Nanobody designs against an antibiotic biosynthesis monooxygenase from Nitrososphaeria

Target sequence: MEKTNENSSFRVLATLEAKSESRQELMDFLVSLVIPARKEEGNISYDLYRSTQNPNEFLFDEVWRTKGDFDRHYDSLKSQNNRERVRGLLAKPLEINTYLRVTE

Starting nanobody, numbered sequentially along the chain, as the target is: QVKLQESGGGLVQPGESLTLSCAVSVRNLYPFTLGWYRQAPGKQREMVASISSSGSTKYLDSVKGRFTVSRDNTKNTVKLQMNSLKPEDTAIYYCNADLGLWGPEYNYWGQGTQVTVSS

A model of the two together, with the target as the first chain:
């Protein structure tokens, strides 16, 4: 159980917006990523949310031990099977913003 | 709506250097694989250099050791440092930003900048 690095960790907020006709298909794919990601080396937490204001918008809130752990995770998502599953589902390019904690 | 704008092209002598820059109009550049391609008259467009989200780079064999690609995710730019330029490097250079994972419709191109190395 590794809790000691959460204050010095690397946080990622990734926002995705589905095309209206593809919302469920995108959500199913995004849900499928959660359990595997939580098992990856360096993952501290990995949670998926749906917006209360835009039903087509989803947010990943991820915490990783290091930026490198997130980089490896993101690169691993670029498999041929994942590309085929998500092709054409987004209304716009995803946004990824990264953060370092400033409070204890 | 992603827009790419190249700058830094021009006319130079063999052996000289140029720095190409590309501004990418996105809120966050991280998810993209970025690259530089070139097309000489009568030839097909070829990849010159690419840089992944994690900073891993790839180069065309003929430019290795002379060209360096870099990215600045805070300024939303990708740059190509071109050293020891040769007449065969003459081409239009295009910036590319590619989301890869999300499908081919998220593969974006600039309008290109001319690099001419006198013979």
């Amino acid at each position: 159980m590794e809790k000691t690095n959460e204050n010095s960790s690397f946080r990622v907020l990734a926002t995705l917006e589905a095309k209206s006709e593809s919302r469920q298909e995108l959500m199913d794919f995004l849900v499928s990523l959660v359990i595997p990601a939580r098992k990856e080396e360096g993952n501290i937490s990995y949670d998926l949310y749906r917006s209360t204001q835009n039903p087509n918008e989803f947010l990943f809130d991820e915490v990783w031990r290091t930026k490198g752990d997130f980089d490896r995770h993101y690169d691993s998502l670029k498999s041929q099977n994942n590309r085929e599953r998500v092709r054409g589902l987004l209304a716009k390019p995803l946004e990824i913003n990264t953060y370092l904690r400033v409070t204890e | 709506q992603v827009k790419l704008q190249e700058s830094g092209g021009g006319l130079v002598q063999p052996g000289e250097s140029l720095t190409l820059s590309c501004a990418v109009s996105v809120r966050n550049l991280y998810p993209f694989t970025l690259g530089w391609y070139r097309q000489a008259p009568g030839k097909q467009r070829e990849m010159v250099a690419s840089i992944s989200s994690s900073g891993s780079t790839k180069y065309l064999d003929s430019v290795k050791g002379r060209f360096t690609v870099s990215r600045d995710n805070t300024k939303n730019t990708v740059k190509l440092q071109m050293n020891s330029l040769k007449p065969e490097d003459t081409a239009i250079y295009y910036c590319n930003a590619d989301l890869g994972l999300w499908g081919p419709e998220y593969n974006y191109w600039g309008q290109g900048t001319q690099v001419t190395v006198s013979s």

All structures and effects on binding described here are computer predictions, not measurements.

The first mutant is P31L/S53Y. In the starting binder, Pro31 of CDR1 rests against the target's Tyr74, Leu94 and Ile96 and makes a backbone hydrogen bond to Tyr74, which Ser53 of CDR2 also touches. Computed binding goes down, and the starting design is kept. The mutant has no reliable placement on the target. Two larger side chains beside the same tyrosine may crowd it, but their effects cannot be separated here.

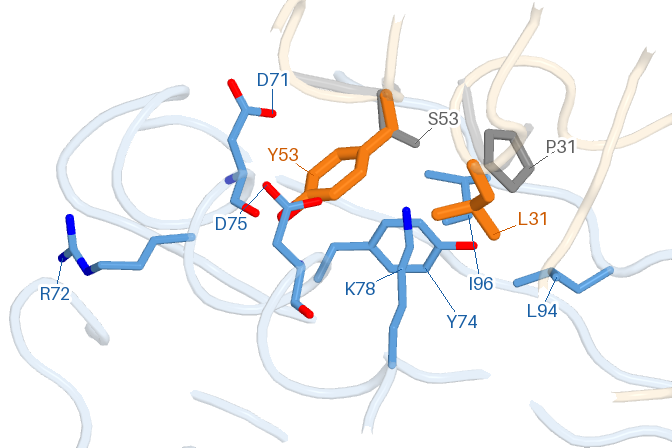
P31L/S53Y laid onto the earlier pose near target Tyr74, Leu94 and Ile96, with old side chains in gray, new ones in orange and target residues in blue. Dashes in these pictures mark polar contacts in a single prediction; the text goes by what most predictions agree on, which may be fewer bonds.

T33D changes a CDR1 threonine that only grazes the target's Lys78. Computed binding rises sharply, and this mutant becomes the best design so far. Asp33 forms a salt bridge with Lys78, so the likely gain is a negative charge placed where the lysine had little to pair with. Elsewhere, the binder's Gly100 gains a backbone hydrogen bond to target Arg83, and its Tyr30 moves from target Tyr74 and Ile96 to Lys67 and Thr98.

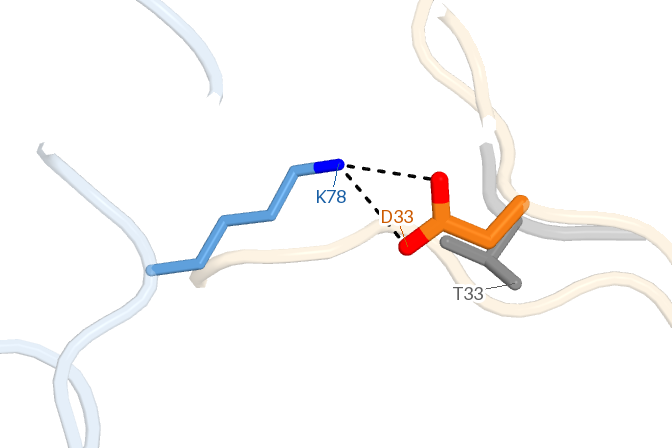
T33D beside target Lys78.

L101A/G103Y alters two positions in CDR3. The binder's Leu101 sits among the target's Phe29, Leu77, Asn82, Arg83 and Val86, while Gly103 has no lasting contact. Computed binding falls a long way, and both swaps are dropped. No dependable pose emerges. Alanine would leave much of the leucine's space empty, and tyrosine could restrict a loop that bends at glycine, so either might be responsible.

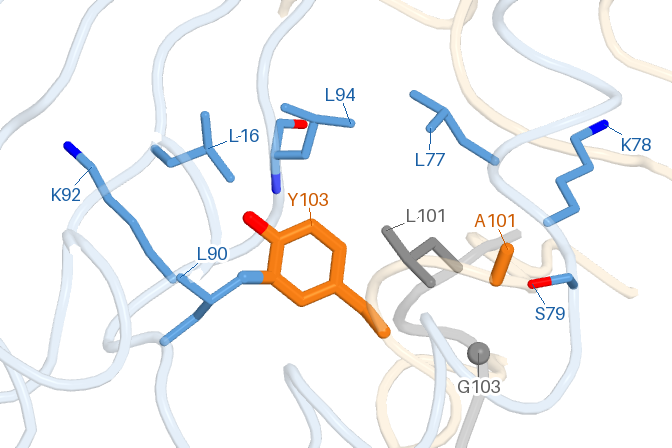
L101A/G103Y with target Leu16, Leu77, Lys78, Leu90 and Leu94.

In S53V/P104D, the binder gives up a serine that touches target Tyr74 and hydrogen bonds to Lys78, and a CDR3 proline that just brushes Arg83. Computed binding goes up, and both swaps are carried forward. Val53 keeps the Tyr74 contact without the hydrogen bond, and Asp104 forms salt bridges with the target's Arg83 and Arg87. Pairing with these arginines is a plausible source of the gain, though valine against an aromatic ring may also contribute. The gain comes even though the binder's Asp33 now lies near the like-charged target Asp75.

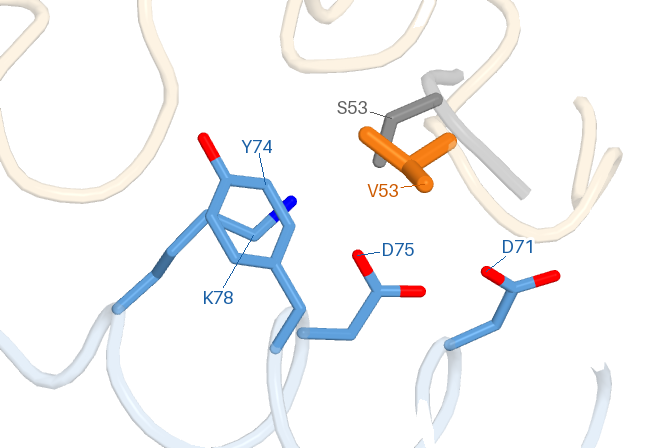
S53V, from the S53V/P104D mutant, with target Asp71, Tyr74, Asp75 and Lys78.

Y106S acts on a CDR3 tyrosine that lies against the target's Leu90, Lys92 and Pro93 and hydrogen bonds to the backbone of Leu90 and Lys92. The swap lowers computed binding and is not kept. Ser106 holds no steady contact, and the pose shifts, with the binder's Trp102 leaving target Val86 for Phe29, Leu30 and Leu33. Serine has a hydroxyl too, but probably lacks the reach and flat surface needed to hold this target loop.

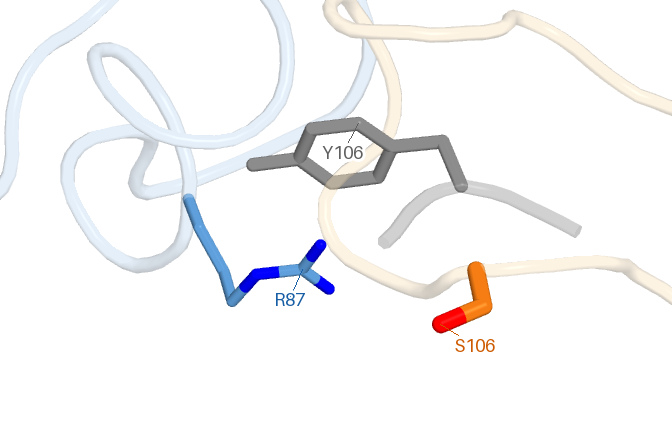
Y106S near target Arg87, with the old binder laid onto the new pose.

S54G removes a CDR2 side chain that touches the target's Asp71 and hydrogen bonds to Asp75. Computed binding stays about level, so the best design so far keeps its serine. Gly54 hardly reaches either aspartate. The hydrogen bond seems to be worth little, perhaps because water can satisfy these polar groups about as well.

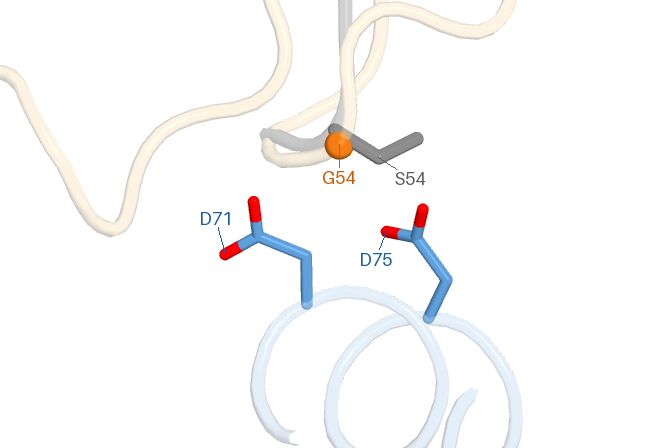
S54G next to target Asp71 and Asp75.

L99R/G103D puts two charges into CDR3. The binder's Leu99 leans on target Pro93 and Leu94, and Gly103 is in faint contact with Arg83. The result is a large drop in computed binding, and neither swap stays. The prediction settles on no clear pose. Arginine is probably a poor partner for the nonpolar patch under Leu99, although an aspartate directly beside the binder's Asp104 could also disturb the loop.

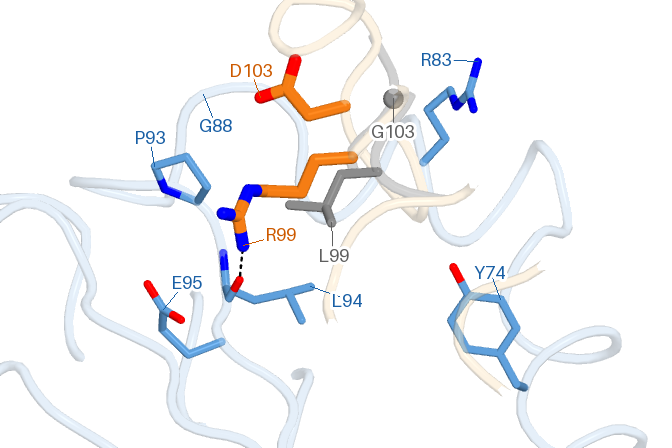
L99R/G103D with target Arg83, Pro93, Leu94 and Glu95.

Y30D/L99R pairs the same arginine with a CDR1 swap. The binder's Tyr30 touches target Lys67, Phe70 and Thr98 and hydrogen bonds to Asp71, while Leu99 covers Pro93 and Leu94. Computed binding again goes far down, and the mutant is discarded. Its position on the target is uncertain too. Arg99 is common to both losses, which makes it a suspect, but it is never tested alone, and Asp30 could be repelled by the target's Asp71.

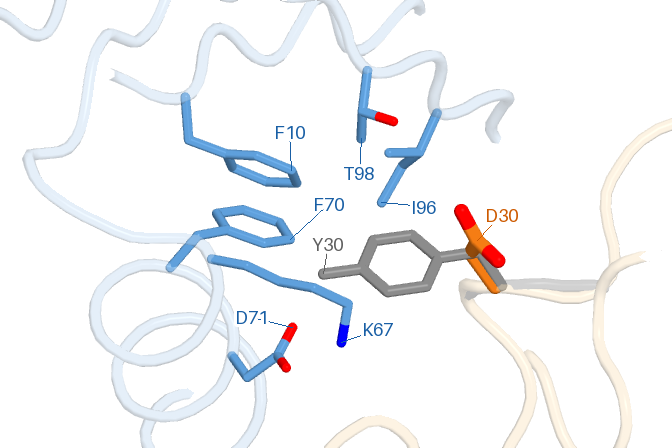
Y30D, from Y30D/L99R, laid onto the earlier pose near target Lys67, Phe70, Asp71 and Thr98.

G103Y/E105I replaces the binder's glycine near target Arg83 and a glutamate that lies against Arg87 and hydrogen bonds to the backbone of Gly88. Computed binding drops steeply, leaving the best design so far unchanged. Tyr103 rests on Arg83, Ile105 finds no stable partner, and the binder's Asp104 loses its salt bridge to Arg83. Isoleucine offers neither the glutamate's side-chain hydrogen bonding nor its negative charge near an arginine, which may explain the loss, though the tyrosine could share the blame.

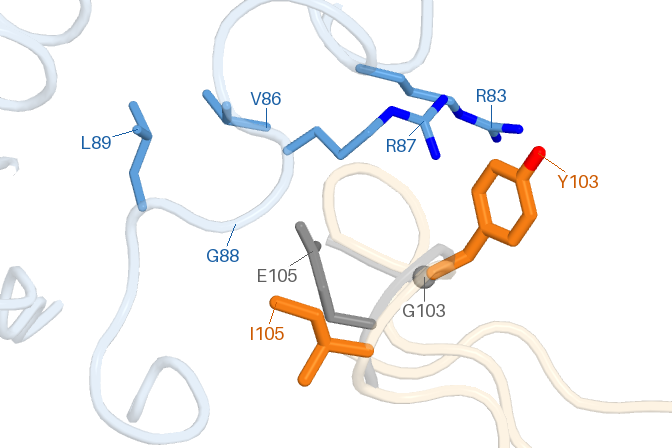
G103Y/E105I with target Arg83, Val86, Arg87 and Gly88.

S52M lengthens a CDR2 residue that scarcely meets the target's Asp75 and Lys78. There is no real change in computed binding, and the swap is left out. Met52 lies against Asp75, while the binder's Ser54 loses touch with target Asp71 and its Tyr106 loses the hydrogen bond to Lys92. There appears to be room here, but a nonpolar side chain has little to gain from a charged surface.

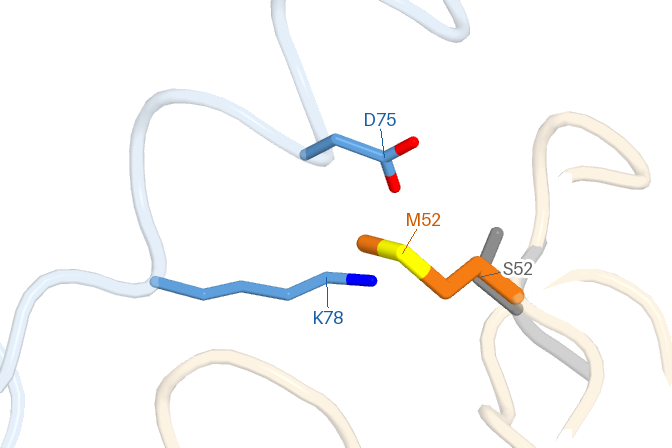
S52M beside target Asp75 and Lys78.

G103R changes only the binder's glycine that skims target Arg83. Computed binding holds roughly steady, and Gly103 stays. Arg103 lies against Arg83 despite their like charges. The binder's Gly100 and Asp104 both lose their bonds to Arg83, while Asp104 adds contact with Arg87. Position 103 can apparently take a large side chain, so neither bulk there nor the loss of that one salt bridge is enough to explain the earlier drops.

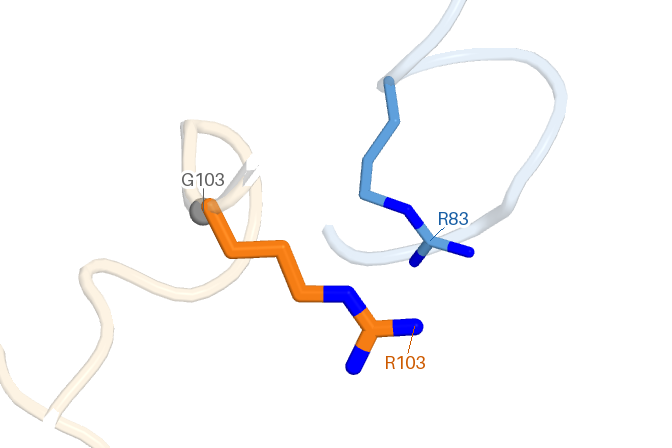
G103R next to target Arg83.

D104L exchanges the binder's aspartate that bridges target Arg83 and Arg87 for a nonpolar residue of similar size. Computed binding goes down heavily, and the aspartate is retained. Leu104 touches Val86 and Arg87 but cannot form either salt bridge. The pose shifts, and the binder's Leu99 comes away from target Leu94. This single swap suggests that a negative charge facing the arginines helps hold CDR3 in place.

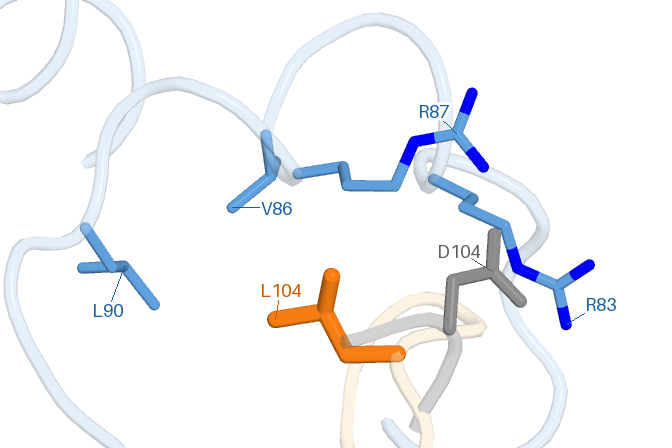
D104L with target Arg83, Val86, Arg87 and Leu90.

L101K puts a charge on the binder residue nestled among target Phe29, Leu77, Lys78, Asn82, Arg83 and Val86. A large fall in computed binding follows, and the swap is rejected. Lys101 turns toward Tyr74 and Asp75, forming a salt bridge with the aspartate while lying close to the positive Lys78. It no longer reaches Phe29, Asn82, Arg83 or Val86. The new bridge probably cannot repay the lost packing, and the earlier mutant with alanine here is consistent with a need for nonpolar bulk.

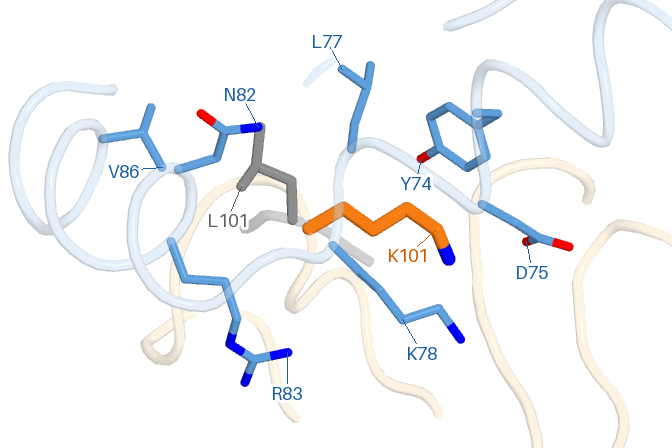
L101K with target Tyr74, Asp75, Leu77, Lys78 and Val86.

Y106Q tests glutamine in place of the binder's tyrosine, which spans target Leu90, Lys92 and Pro93 and bonds to that loop's backbone. Computed binding is much lower, so Tyr106 remains. Gln106 keeps only the contact with Pro93. Since serine also lowers computed binding, being polar does not seem sufficient here. The ring likely both covers the loop and holds the hydroxyl where the backbone can meet it.

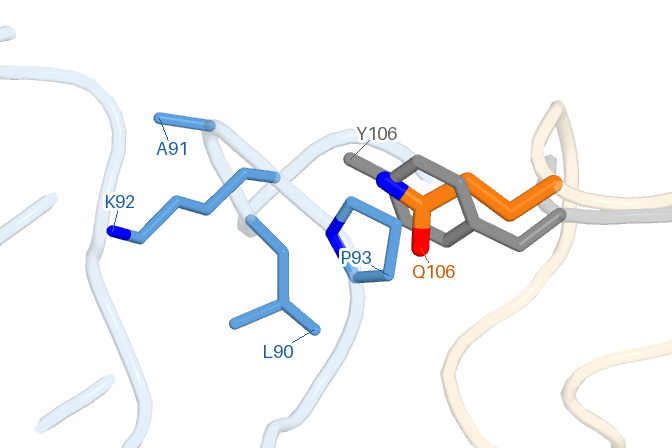
Y106Q with target Leu90, Ala91, Lys92 and Pro93.

P31L/E105D combines swaps in CDR1 and CDR3. The binder's Pro31 now touches target Ile96 and makes its backbone hydrogen bond to Tyr74, while Glu105 lies on Arg87 and bonds to the backbone of Gly88. Computed binding goes up, making this the best design so far. Leu31 keeps the proline's contacts and adds packing against Phe70 and Tyr74, and Asp105 does what the glutamate did. The binder's Tyr30 loses its contacts with target Lys67, Phe70 and Asp71. Better filling of the nonpolar patch by leucine is a reasonable explanation, though neither swap is tested alone. It also suggests that Tyr53, or its pairing with Leu31, was the trouble in P31L/S53Y.

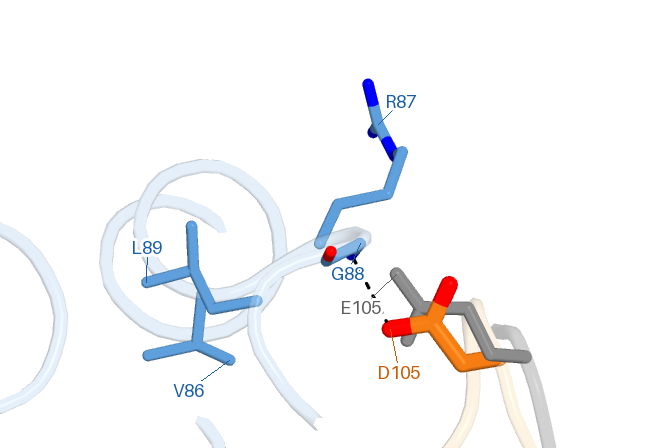
E105D, from the P31L/E105D mutant, with target Val86, Arg87, Gly88 and Leu89.

D33T/D104P returns two binder positions to their starting residues. Asp33 pairs with target Lys78, close to Asp75, and Asp104 pairs with Arg83 and Arg87. Computed binding goes down by a wide margin, and both aspartates stay. Thr33 manages a hydrogen bond to Lys78, while Pro104 ends up against Lys92 and Pro93, and the binder's Trp102 picks up target Tyr74 and Leu77. Losing the salt bridges at both positions is the likely cause, in line with T33D and D104L.

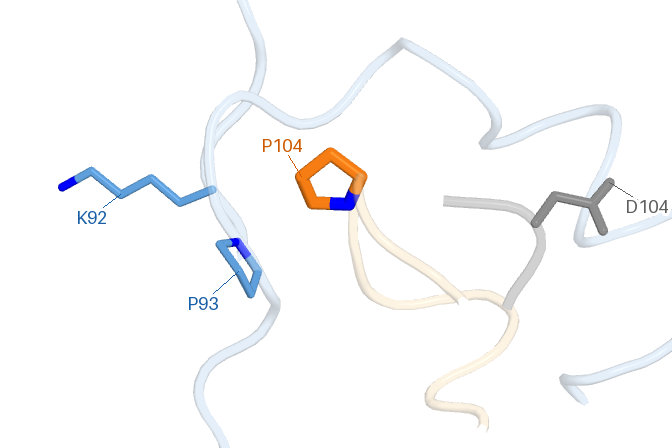
D104P, from D33T/D104P, near target Lys92 and Pro93, with the old binder laid onto the new pose.

The best design overall is P31L/T33D/S53V/P104D/E105D. Its computed binding is far above that of the start, and its interface is predicted with confidence.

Final sequence: QVKLQESGGGLVQPGESLTLSCAVSVRNLYLFDLGWYRQAPGKQREMVASISVSGSTKYLDSVKGRFTVSRDNTKNTVKLQMNSLKPEDTAIYYCNADLGLWGDDYNYWGQGTQVTVSS

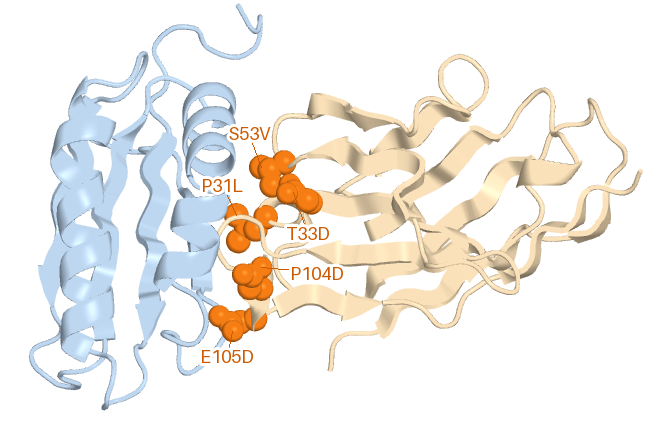
The final complex, with the target in pale blue, the binder in pale orange and the side chains that differ from the start as orange spheres.

On this target, the predictions favor a nonpolar core flanked by acidic side chains. The best-supported charges are the binder's Asp33, facing target Lys78, and Asp104, facing Arg83 and Arg87. Binder position 105 accepts either aspartate or glutamate beside target Arg87 and Gly88. In the core, the predictions favor leucine at binder position 101, against target Phe29, Leu77 and Val86, and tyrosine at 106, along the loop from Leu90 to Pro93. The binder's Trp102, never swapped, reaches target Leu16, Leu26, Val86, Leu90 and Leu94. Moderate nonpolar side chains also appear suited to binder positions 31 and 53 around target Tyr74, and to 99 on Leu94, though that evidence comes only from paired swaps.

The predictions argue against removing either key aspartate, putting lysine at binder position 101, or replacing Tyr106 with a smaller polar residue. Tyr53, Arg99, Asp30, Ala101, Asp103, Tyr103 and Ile105 appear only in double mutants with lower computed binding, so they deserve caution without being individually ruled out. The single swaps at binder positions 52, 54 and 103 make little predicted difference, which suggests some freedom there.